# Editing a minibinder against ribosomal protein uS8

The target is bacterial uS8, an RNA-binding protein of the small ribosomal subunit. Its designed partner is a 94-residue minibinder.

Target sequence: MYTDPIADYLTRIRNANSAGHRVVEIPSSNLKKDMTKILFDQGYILSYKFEDNSVQGTIKIALKYDKLTKEPVIKRLKRVSTPGLRKYVGKDELPRVLNGLGIAIVSTSHGVMTSKQAKLESVGGEVLCYVY

Starting binder: QLNFYKYGEEGFGPEHLQPRPVVEDLEETIEAARRELAENGPNPALEEVLREMERLLQRLYDAIRNGASPEEVDALLEEALALMERERQIVKAQ

The predicted pose of the binder on its target:
């Protein structure tokens, strides 16, 4: 059975945010590491690290919460391209999430990046998820 | 004044937590806890965790000012995250 490791990654984050946890641990992969760096750079998570303390390794993510509302900073994680229905876009079809209030993470020939960065580099790719 | 630039933008590299955001989050959590106590009166559990957070923040300041190892700072940051989770649970229970 072909699983969806990115859906699992997003689900672990979503569940940890709903439970109010400060840290979530996720089995590591290079794609997940790249997505984690983007979440940090875009301000969606507080901090992260990659531990080589197992055969596969572990991503630890420190989750971020609004100090006033106490709600998770990440409002929604939407899986877009799935094994059952892949979503590829050209450079002219790159999505803009909530008029720039969110991001799309895209896997491109230049690497994993936001839709905004993919547009700057004039590449398309597979739309992995939306974050807002 | 803390100087995080010794640790770079990503902190100590990918094996360790980035210090600045966690330290800043702890500072803000402490201030929010102080405000909560001032506005809503005594809460012994919140007072206890606040004292622990204040002591830990001082240890973090000292470690960073003294150029402590990435491993030492990382351990303190994980303690901070655990205390902030306790604070969150106490405030949520109100």
């Amino acid at each position: 059975m072909y699983t969806d490791p990115i859906a699992d990654y997003l689900t672990r984050i979503r569940n940890a945010n709903s439970a109010g946890h400060r840290v979530v641990e996720i089995p590591s992969s290079n794609l997940k590491k790249d997505m984690t760096k983007i979440l940090f750079d875009q301000g969606y998570i507080l901090s992260y690290k990659f531990e080589d303390n197992s055969v596969q390794g572990t991503i630890k993510i420190a989750l971020k919460y609004d100090k006033l509302t106490k709600e998770p900073v990440i409002k929604r994680l939407k899986r877009v391209s799935t094994p059952g229905l892949r979503k590829y876009v050209g450079k002219d079809e790159l999505p803009r999430v909530l008029n720039g209030l969110g991001i799309a993470i895209v896997s491109t020939s230049h690497g994993v990046m936001t839709s905004k960065q993919a547009k700057l580099e004039s590449v398309g790719g597979e739309v992995l998820c939306y974050v807002y | 004044q803390l100087n995080f630039y010794k640790y770079g933008e990503e902190g100590f590299g990918p094996e360790h937590l980035q210090p600045r955001p966690v330290v800043e989050d702890l500072e803000e959590t402490i201030e929010a806890a102080r405000r909560e106590l001032a506005e809503n009166g005594p809460n012994p559990a919140l007072e206890e965790v606040l004292r622990e957070m204040e002591r830990l923040l001082q240890r973090l300041y000292d470690a960073i000012r003294n150029g402590a190892s990435p491993e030492e700072v990382d351990a303190l940051l994980e303690e901070a995250l655990a205390l902030m989770e306790r604070e969150r649970q106490i405030v949520k229970a109100q």

The site on uS8 centres on strands carrying Val23, Leu46 through Glu51, Lys60 and Ala62. Phe40 joins from a helix, and nearby loops supply His21, Arg22, Tyr65, Lys67 and Lys70. The binder meets this surface with a loop and its first and third helices.

All structures and outcomes here are computed, and none is measured in an experiment. Each round edits the best design so far, called the reference.

## Round 1: L81M

Leu81, on the binder's third helix, rests against target Arg22, Val23 and Ala62. What is the predicted effect of methionine on binding?

Prediction: Decline, and a large one. Met81 touches the same residues, while binder Arg88 gains target Lys70 and binder Leu17 loses target Ser47. These small shifts do not explain the drop, though leucine's branched shape may fit better. The starting design remains the reference.

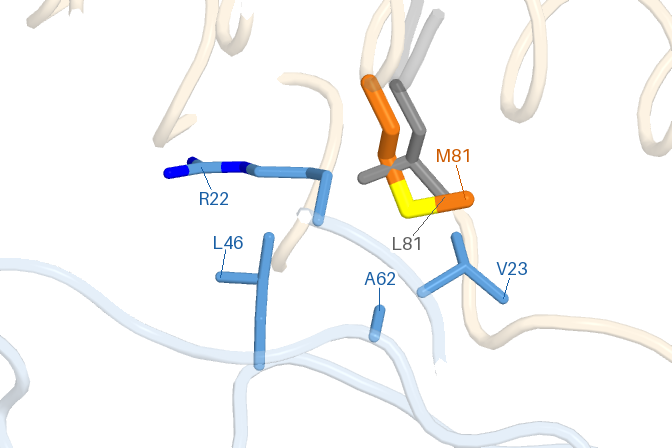
L81M beside target Arg22, Val23 and Ala62, with the old side chain gray, the new one orange and target residues blue. Here and below, any dashes link polar atoms that lie close in one sampled model; some don't hold up in repeat predictions, and the text doesn't count them.

## Round 2: L81E

The same leucine, lying against target Arg22, Val23 and Ala62, becomes glutamate. Is this expected to mature affinity?

Prediction: No, it erodes affinity severely. The variant cannot be placed on the target with confidence. Burying a charge against valine and alanine is probably costly, even with an arginine nearby.

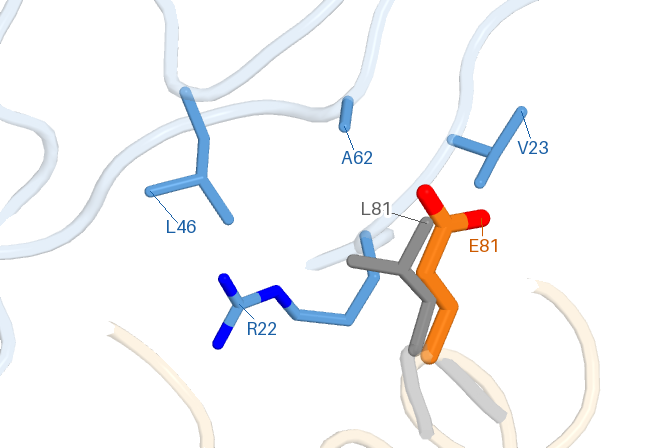
L81E laid onto the reference pose, near target Arg22, Val23 and Ala62.

## Round 3: P21V, D74G and E85Y

In the binder's first helix, Pro21 touches target Leu46. In its third, Asp74 forms a salt bridge with target Lys49, and Glu85 hydrogen-bonds to target His21 and the Arg22 backbone. Is modelled binding preserved, improved or reduced when all three change?

Prediction: Greatly reduced. No reliable pose emerges. Losing the acidic groups could matter, as could glycine loosening the helix, but these effects cannot be separated.

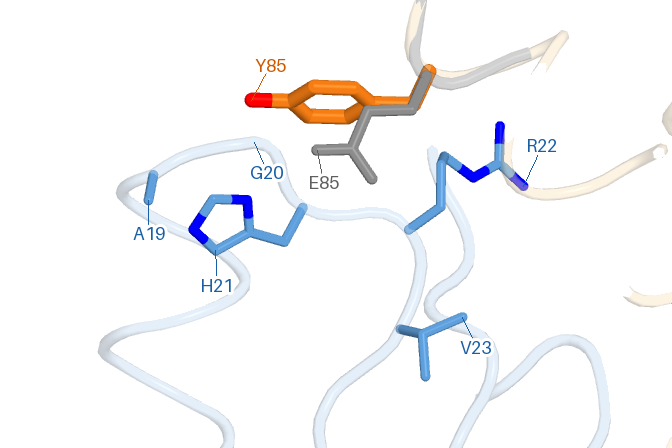
E85Y overlaid on the reference pose, near target Gly20, His21 and Arg22.

## Round 4: H16I, D25E and R55E

The binder's loop residue His16 grazes target Tyr48 and Lys49. Its first-helix Asp25 pairs with target Arg22 and touches Leu46, while its second-helix Arg55 has no lasting contact. Which word sums up the computed effect of these edits?

Prediction: Improvement. Glu25 keeps the old contacts and adds a salt bridge to target Lys67. Binder Ile16 still only grazes the surface, and Glu55 stays unengaged. Glutamate's longer reach is a plausible cause, although it is not tested alone. All three edits enter the reference.

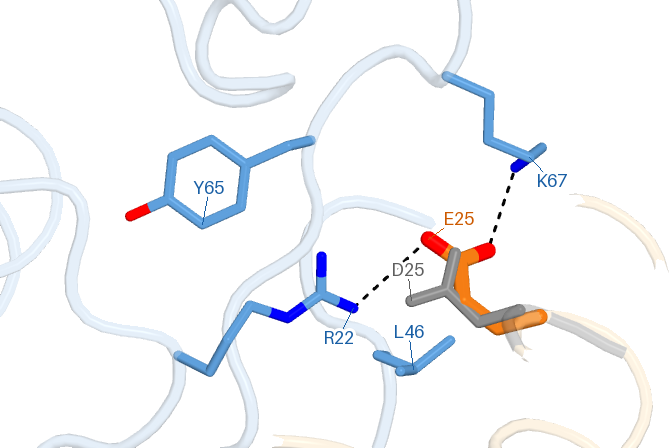
D25E among target Arg22, Leu46, Tyr65 and Lys67.

## Round 5: M84P

Met84, in the binder's third helix, only brushes target Arg22. Would proline count as affinity-maturing in the prediction?

Prediction: No, affinity falls sharply. The binder finds no convincing placement. Proline lacks the backbone hydrogen that a helix needs, so it likely distorts the segment carrying binder Leu81 and Glu85.

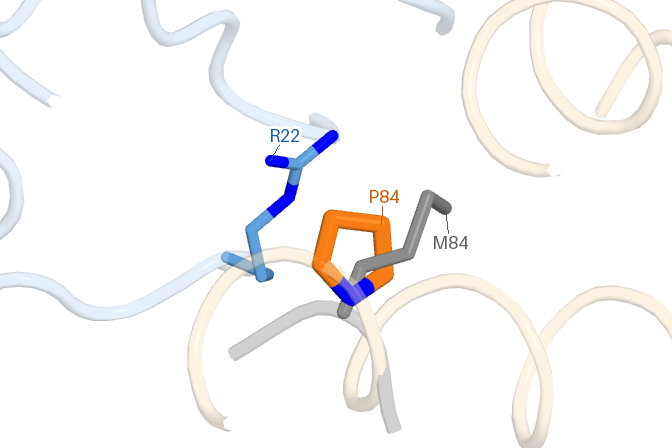
M84P laid onto the reference pose beside target Arg22.

## Round 6: E78K, L81M and R88K

Along the binder's third helix, Glu78 forms salt bridges with target Lys49 and Lys60, and binder Leu81 covers target Val23 and Ala62. Binder Arg88 lies against target Tyr65 and Lys70, hydrogen-bonding to the latter's backbone. Does predicted binding hold, rise or fall?

Prediction: It falls steeply. No dependable pose results. Lys78 would face positive charges, but L81M is already damaging alone, so repulsion need not be the whole story.

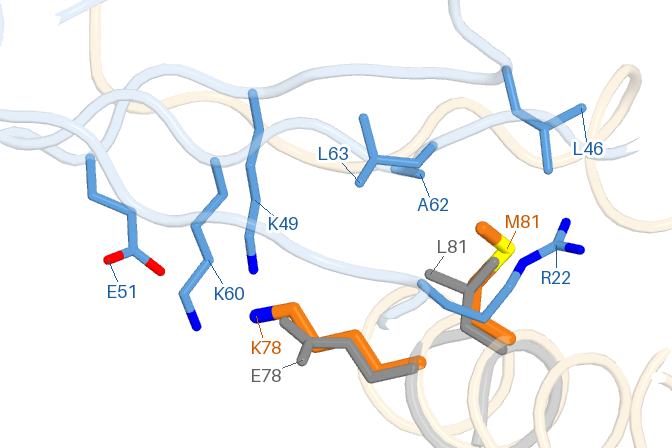
L81M and E78K overlaid on the reference pose, near target Lys49, Lys60 and Ala62.

## Round 7: L17D, E28L and E87T

Leu17, in the binder's loop, lies along target Ser47, Tyr48 and Lys49. Binder Glu28 (first helix) and Glu87 (third) pair with target Lys67 and Lys70, respectively. What happens to modelled binding?

Prediction: Decline, by a wide margin. The pose becomes uncertain. A nonpolar contact residue turns charged while salt-bridging groups disappear, and either change could contribute.

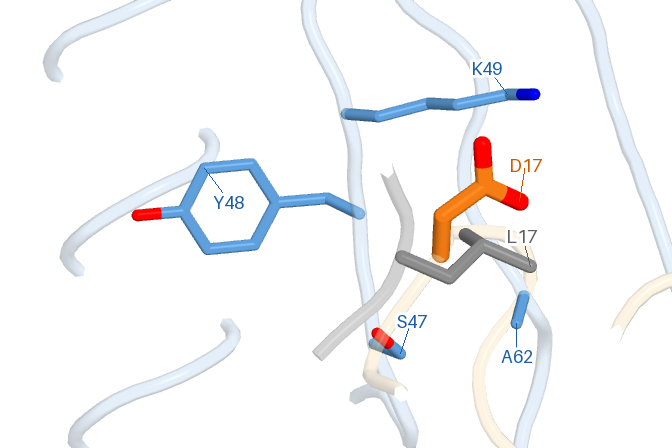
L17D laid onto the reference pose, by target Ser47, Tyr48 and Lys49.

## Round 8: Q18M

The binder's loop residue Gln18 nestles against target Phe40 and Tyr48. Its side chain hydrogen-bonds to target Ser47 and the Tyr48 backbone, and its own backbone also bonds to Ser47. Is methionine predicted to mature affinity?

Prediction: No, it erodes affinity badly. There is no trustworthy pose to inspect. Methionine is similar in size but lacks the amide, suggesting that the side-chain hydrogen bonds anchor this loop.

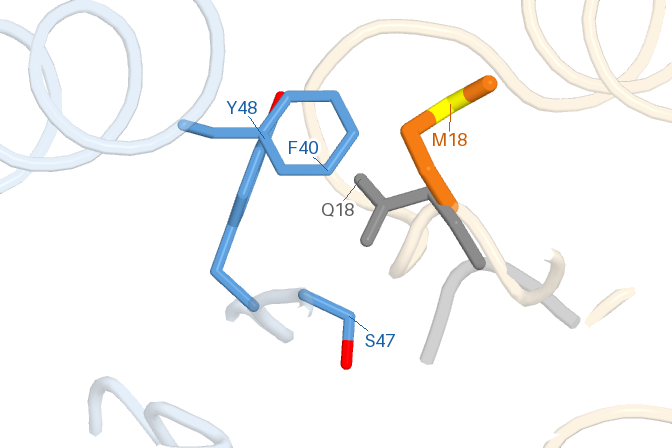
Q18M beside target Phe40, Ser47 and Tyr48.

## Round 9: E28A

Glu28, on the binder's first helix, touches target Lys67 and forms a salt bridge with it. Is computed binding preserved, improved or reduced with alanine?

Prediction: Preserved, more or less. Ala28 still touches Lys67, and binder Glu25 and Met84 settle against target Arg22. The lost bridge may be dispensable because Glu25 also pairs with that lysine. The edit is not carried forward.

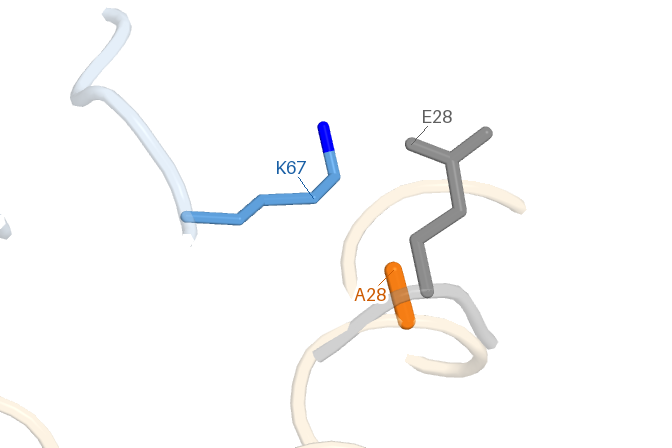
E28A next to target Lys67.

## Round 10: R88K

Binder Arg88 leans on target Tyr65 and Lys70 and hydrogen-bonds to the Lys70 backbone. What verdict describes the predicted consequence of lysine here?

Prediction: Decline, a steep one. Lys88 makes no stable contact and the pose shifts. Binder Glu25 loses its bridge to target Lys67, while binder Pro21 and Glu85 no longer press against target Phe40 and His21, respectively. Positive charge alone seems insufficient to hold this end of the helix in place.

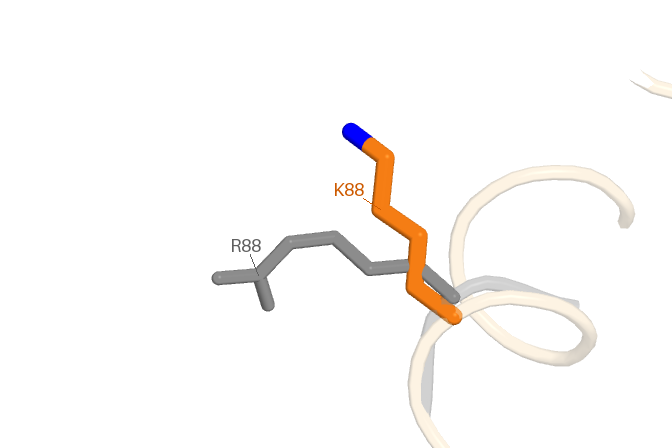
R88K with the old binder laid onto the new pose, and no target residue close enough to draw.

## Round 11: G13W, P14M and P21Q

In the binder's loop, Gly13 skims target Phe50, while binder Pro14 touches target Tyr48 and shares a backbone hydrogen bond with Phe50. Binder Pro21 meets target Phe40 and Leu46. Do these edits mature the predicted affinity?

Prediction: No, affinity stays about flat. Trp13 finds no steady partner, Met14 keeps the backbone bond and rests on Phe50, and Gln21 retains proline's contacts. A backbone bond can survive a side-chain swap, which may explain some of the tolerance. The reference is unchanged.

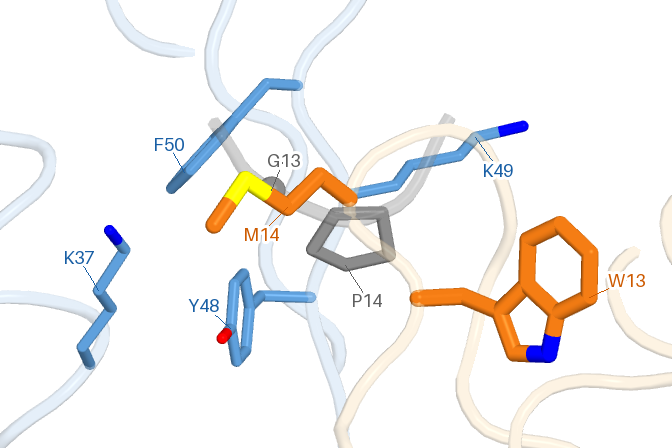
P14M and G13W near target Tyr48, Lys49 and Phe50.

## Round 12: I16V, Q18M and E28S

Binder Ile16 grazes target Tyr48 and Lys49, binder Gln18 engages target Phe40, Ser47 and Tyr48, and binder Glu28 pairs with target Lys67. Is binding expected to be preserved, improved or reduced?

Prediction: Strongly reduced. Val16 and Ser28 keep their neighbours, minus the salt bridge. Met18 retains its packing and backbone bond but loses the side-chain hydrogen bonds. Given round 8, that loss is the likeliest cause.

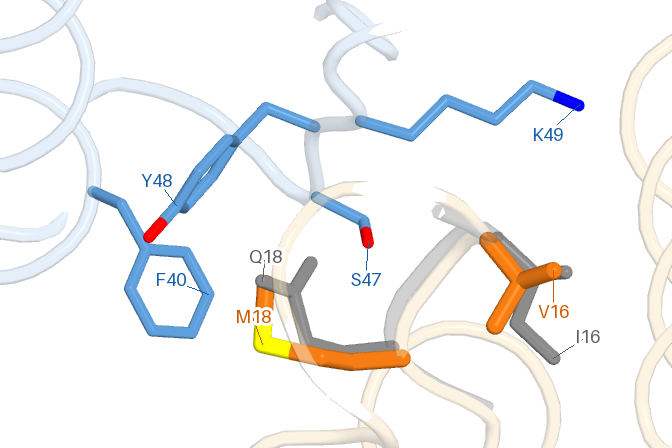
Q18M and I16V beside target Phe40, Ser47, Tyr48 and Lys49.

## Round 13: E28L, L81Q and R88E

These edits replace the binder's Glu28 at target Lys67, its Leu81 at target Val23 and Ala62, and its Arg88 at target Tyr65 and Lys70. How does computed binding respond?

Prediction: Decline, and a severe one. The complex has no reliable arrangement. A polar glutamine over the nonpolar patch is a reasonable suspect, though the other edits may add to the damage.

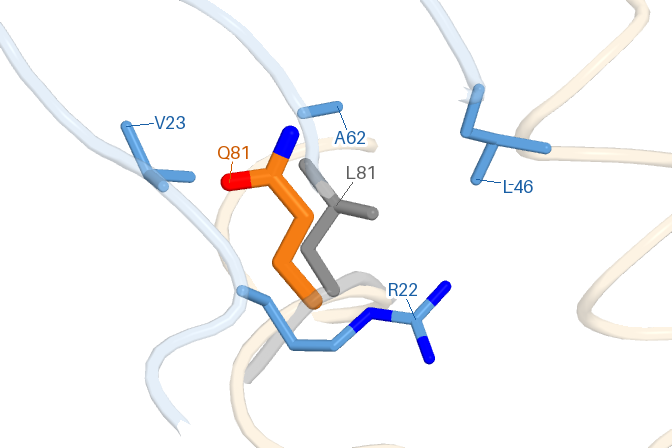
L81Q overlaid on the reference pose, near target Arg22, Val23 and Ala62.

## Round 14: L81I

Binder Leu81, seated on target Val23 and Ala62, becomes its isomer isoleucine. Would this be an affinity-maturing edit in the modelled complex?

Prediction: No, it erodes affinity. Ile81 touches target Arg22 instead, and binder Glu85 loses its hydrogen bonds to target His21 and the Arg22 backbone. Branching closer to the backbone probably spoils the fit and disturbs the next helical turn.

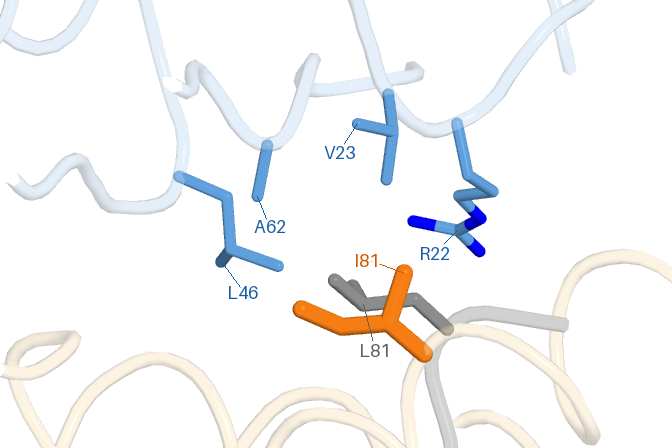
L81I among target Arg22, Val23, Leu46 and Ala62.

## Round 15: E78R

Binder Glu78 bridges target Lys49 and Lys60 but also sits near the like-charged target Glu51. Does arginine preserve, improve or reduce predicted binding?

Prediction: Reduced, drastically. No credible pose remains. Repulsion from the lysines probably outweighs any attraction to Glu51.

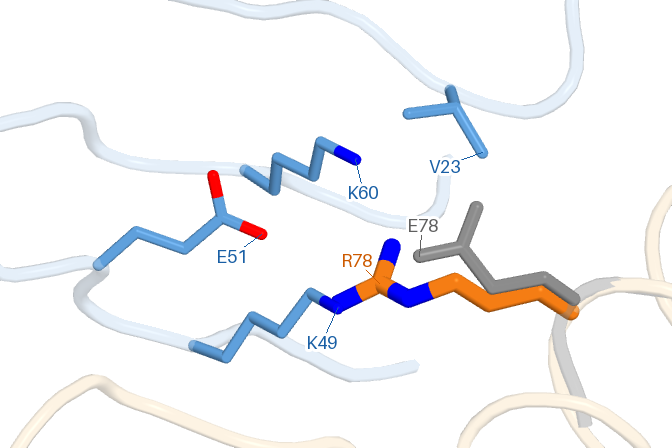
E78R laid onto the reference pose, near target Lys49, Glu51 and Lys60.

## Round 16: E9M, P14F and I16V

All three positions lie in the binder's loop. Glu9 has no regular partner, Pro14 meets target Tyr48 and the Phe50 backbone, and binder Ile16 brushes target Tyr48 and Lys49. Which word captures the expected effect on binding?

Prediction: Decline. Phe14 keeps the backbone bond and spreads over target Lys37, Tyr48 and Phe50, while the other edits leave their contacts as they were. The contacts do not explain the loss.

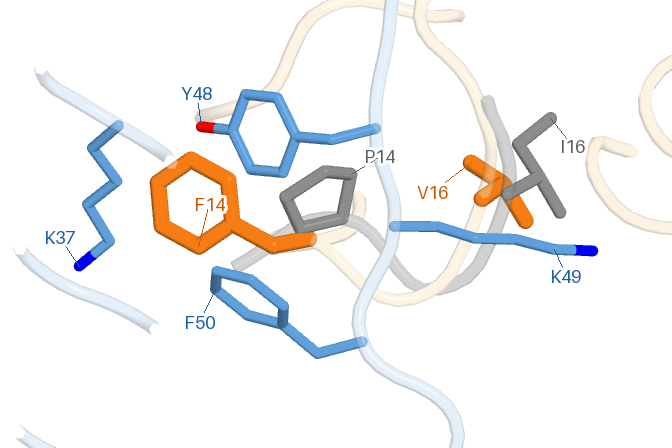
P14F and I16V near target Lys37, Tyr48, Lys49 and Phe50.

## Round 17: E9D, G13S and E78K

In the binder's loop, Glu9 is unengaged and Gly13 skims target Phe50. Binder Glu78 pairs with target Lys49 and Lys60. Is this combination predicted to mature affinity?

Prediction: No, affinity drops heavily. The binder's placement is uncertain. The charge reversal echoes round 15 and is the probable cause, though the loop edits are not tested separately.

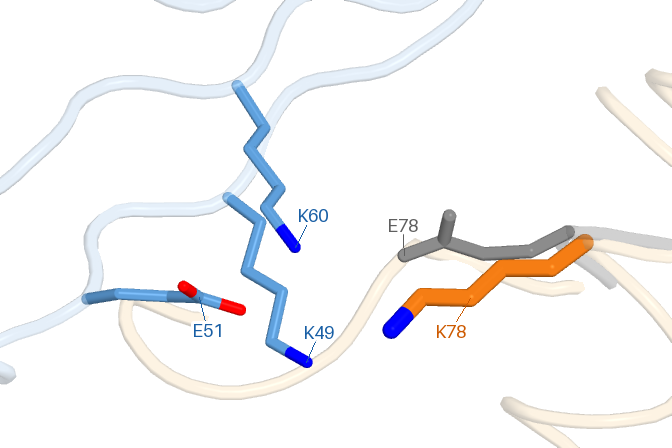
E78K beside target Lys49, Glu51 and Lys60.

## Round 18: R88L

Binder Arg88 contacts target Tyr65 and Lys70 and donates a hydrogen bond to the Lys70 backbone. Is modelled binding preserved, improved or reduced with leucine?

Prediction: Improved. Leu88 gives up the hydrogen bond but fits against target Gly20, Tyr65 and Lys70, and binder Glu25 gains packing against target Arg22. A compact nonpolar group may fill this spot without bringing positive charge near Lys70, which lysine cannot do. The edit joins the reference.

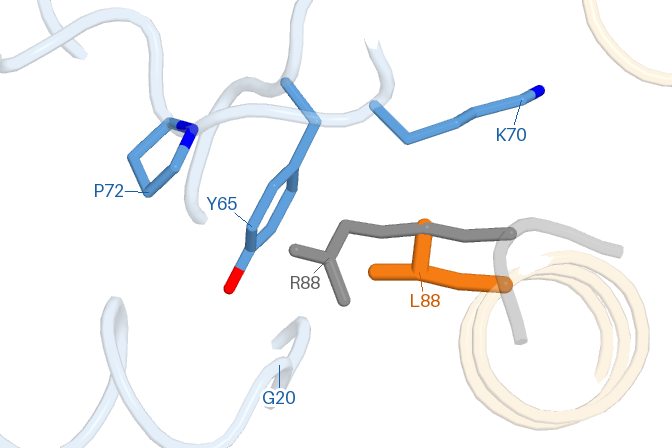
R88L among target Gly20, Tyr65, Lys70 and Pro72.

## The design with H16I, D25E, R55E and R88L

The best design combines the edits of rounds 4 and 18. It is predicted to be far better than the start, and its interface is modelled with confidence.

Final binder: QLNFYKYGEEGFGPEILQPRPVVEELEETIEAARRELAENGPNPALEEVLREMEELLQRLYDAIRNGASPEEVDALLEEALALMERELQIVKAQ

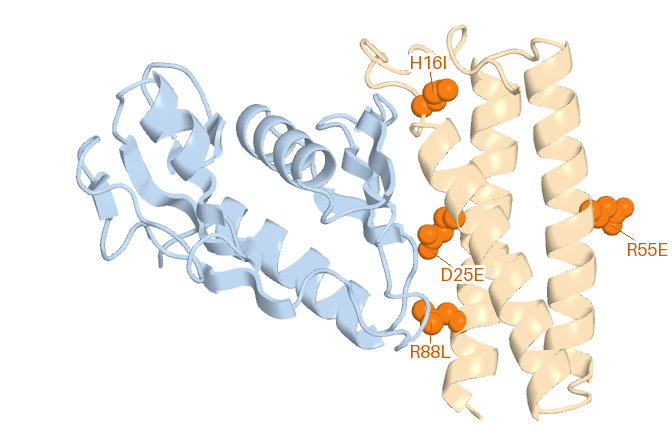
The final complex, with the target pale blue, the binder pale orange and side chains that differ from the start as orange spheres.

## What uS8 wants from a binder

The predictions favor leucine at binder position 81, over target Val23 and Ala62. Shape appears to matter along with nonpolar character, since methionine and isoleucine both fall short. They also favor glutamate at 78, facing target Lys49 and Lys60, and glutamine at 18, hydrogen-bonded to target Ser47 and Tyr48. At binder position 88, leucine against target Gly20, Tyr65 and Lys70 does better than arginine, and lysine does far worse.

Around these anchors, the favored design answers a basic surface with acids. Its Glu25 reaches target Arg22 and Lys67, and its Asp74, Glu85 and Glu87 meet target Lys49, His21 and Lys70, respectively, though none of these is tested alone. Binder position 28 accepts alanine, and positions 13, 14 and 21 tolerate one joint replacement without gain.

The predictions argue against a positive charge at binder position 78, a polar or reshaped side chain at 81, removing the amide at 18, and proline within the contact face of the third helix.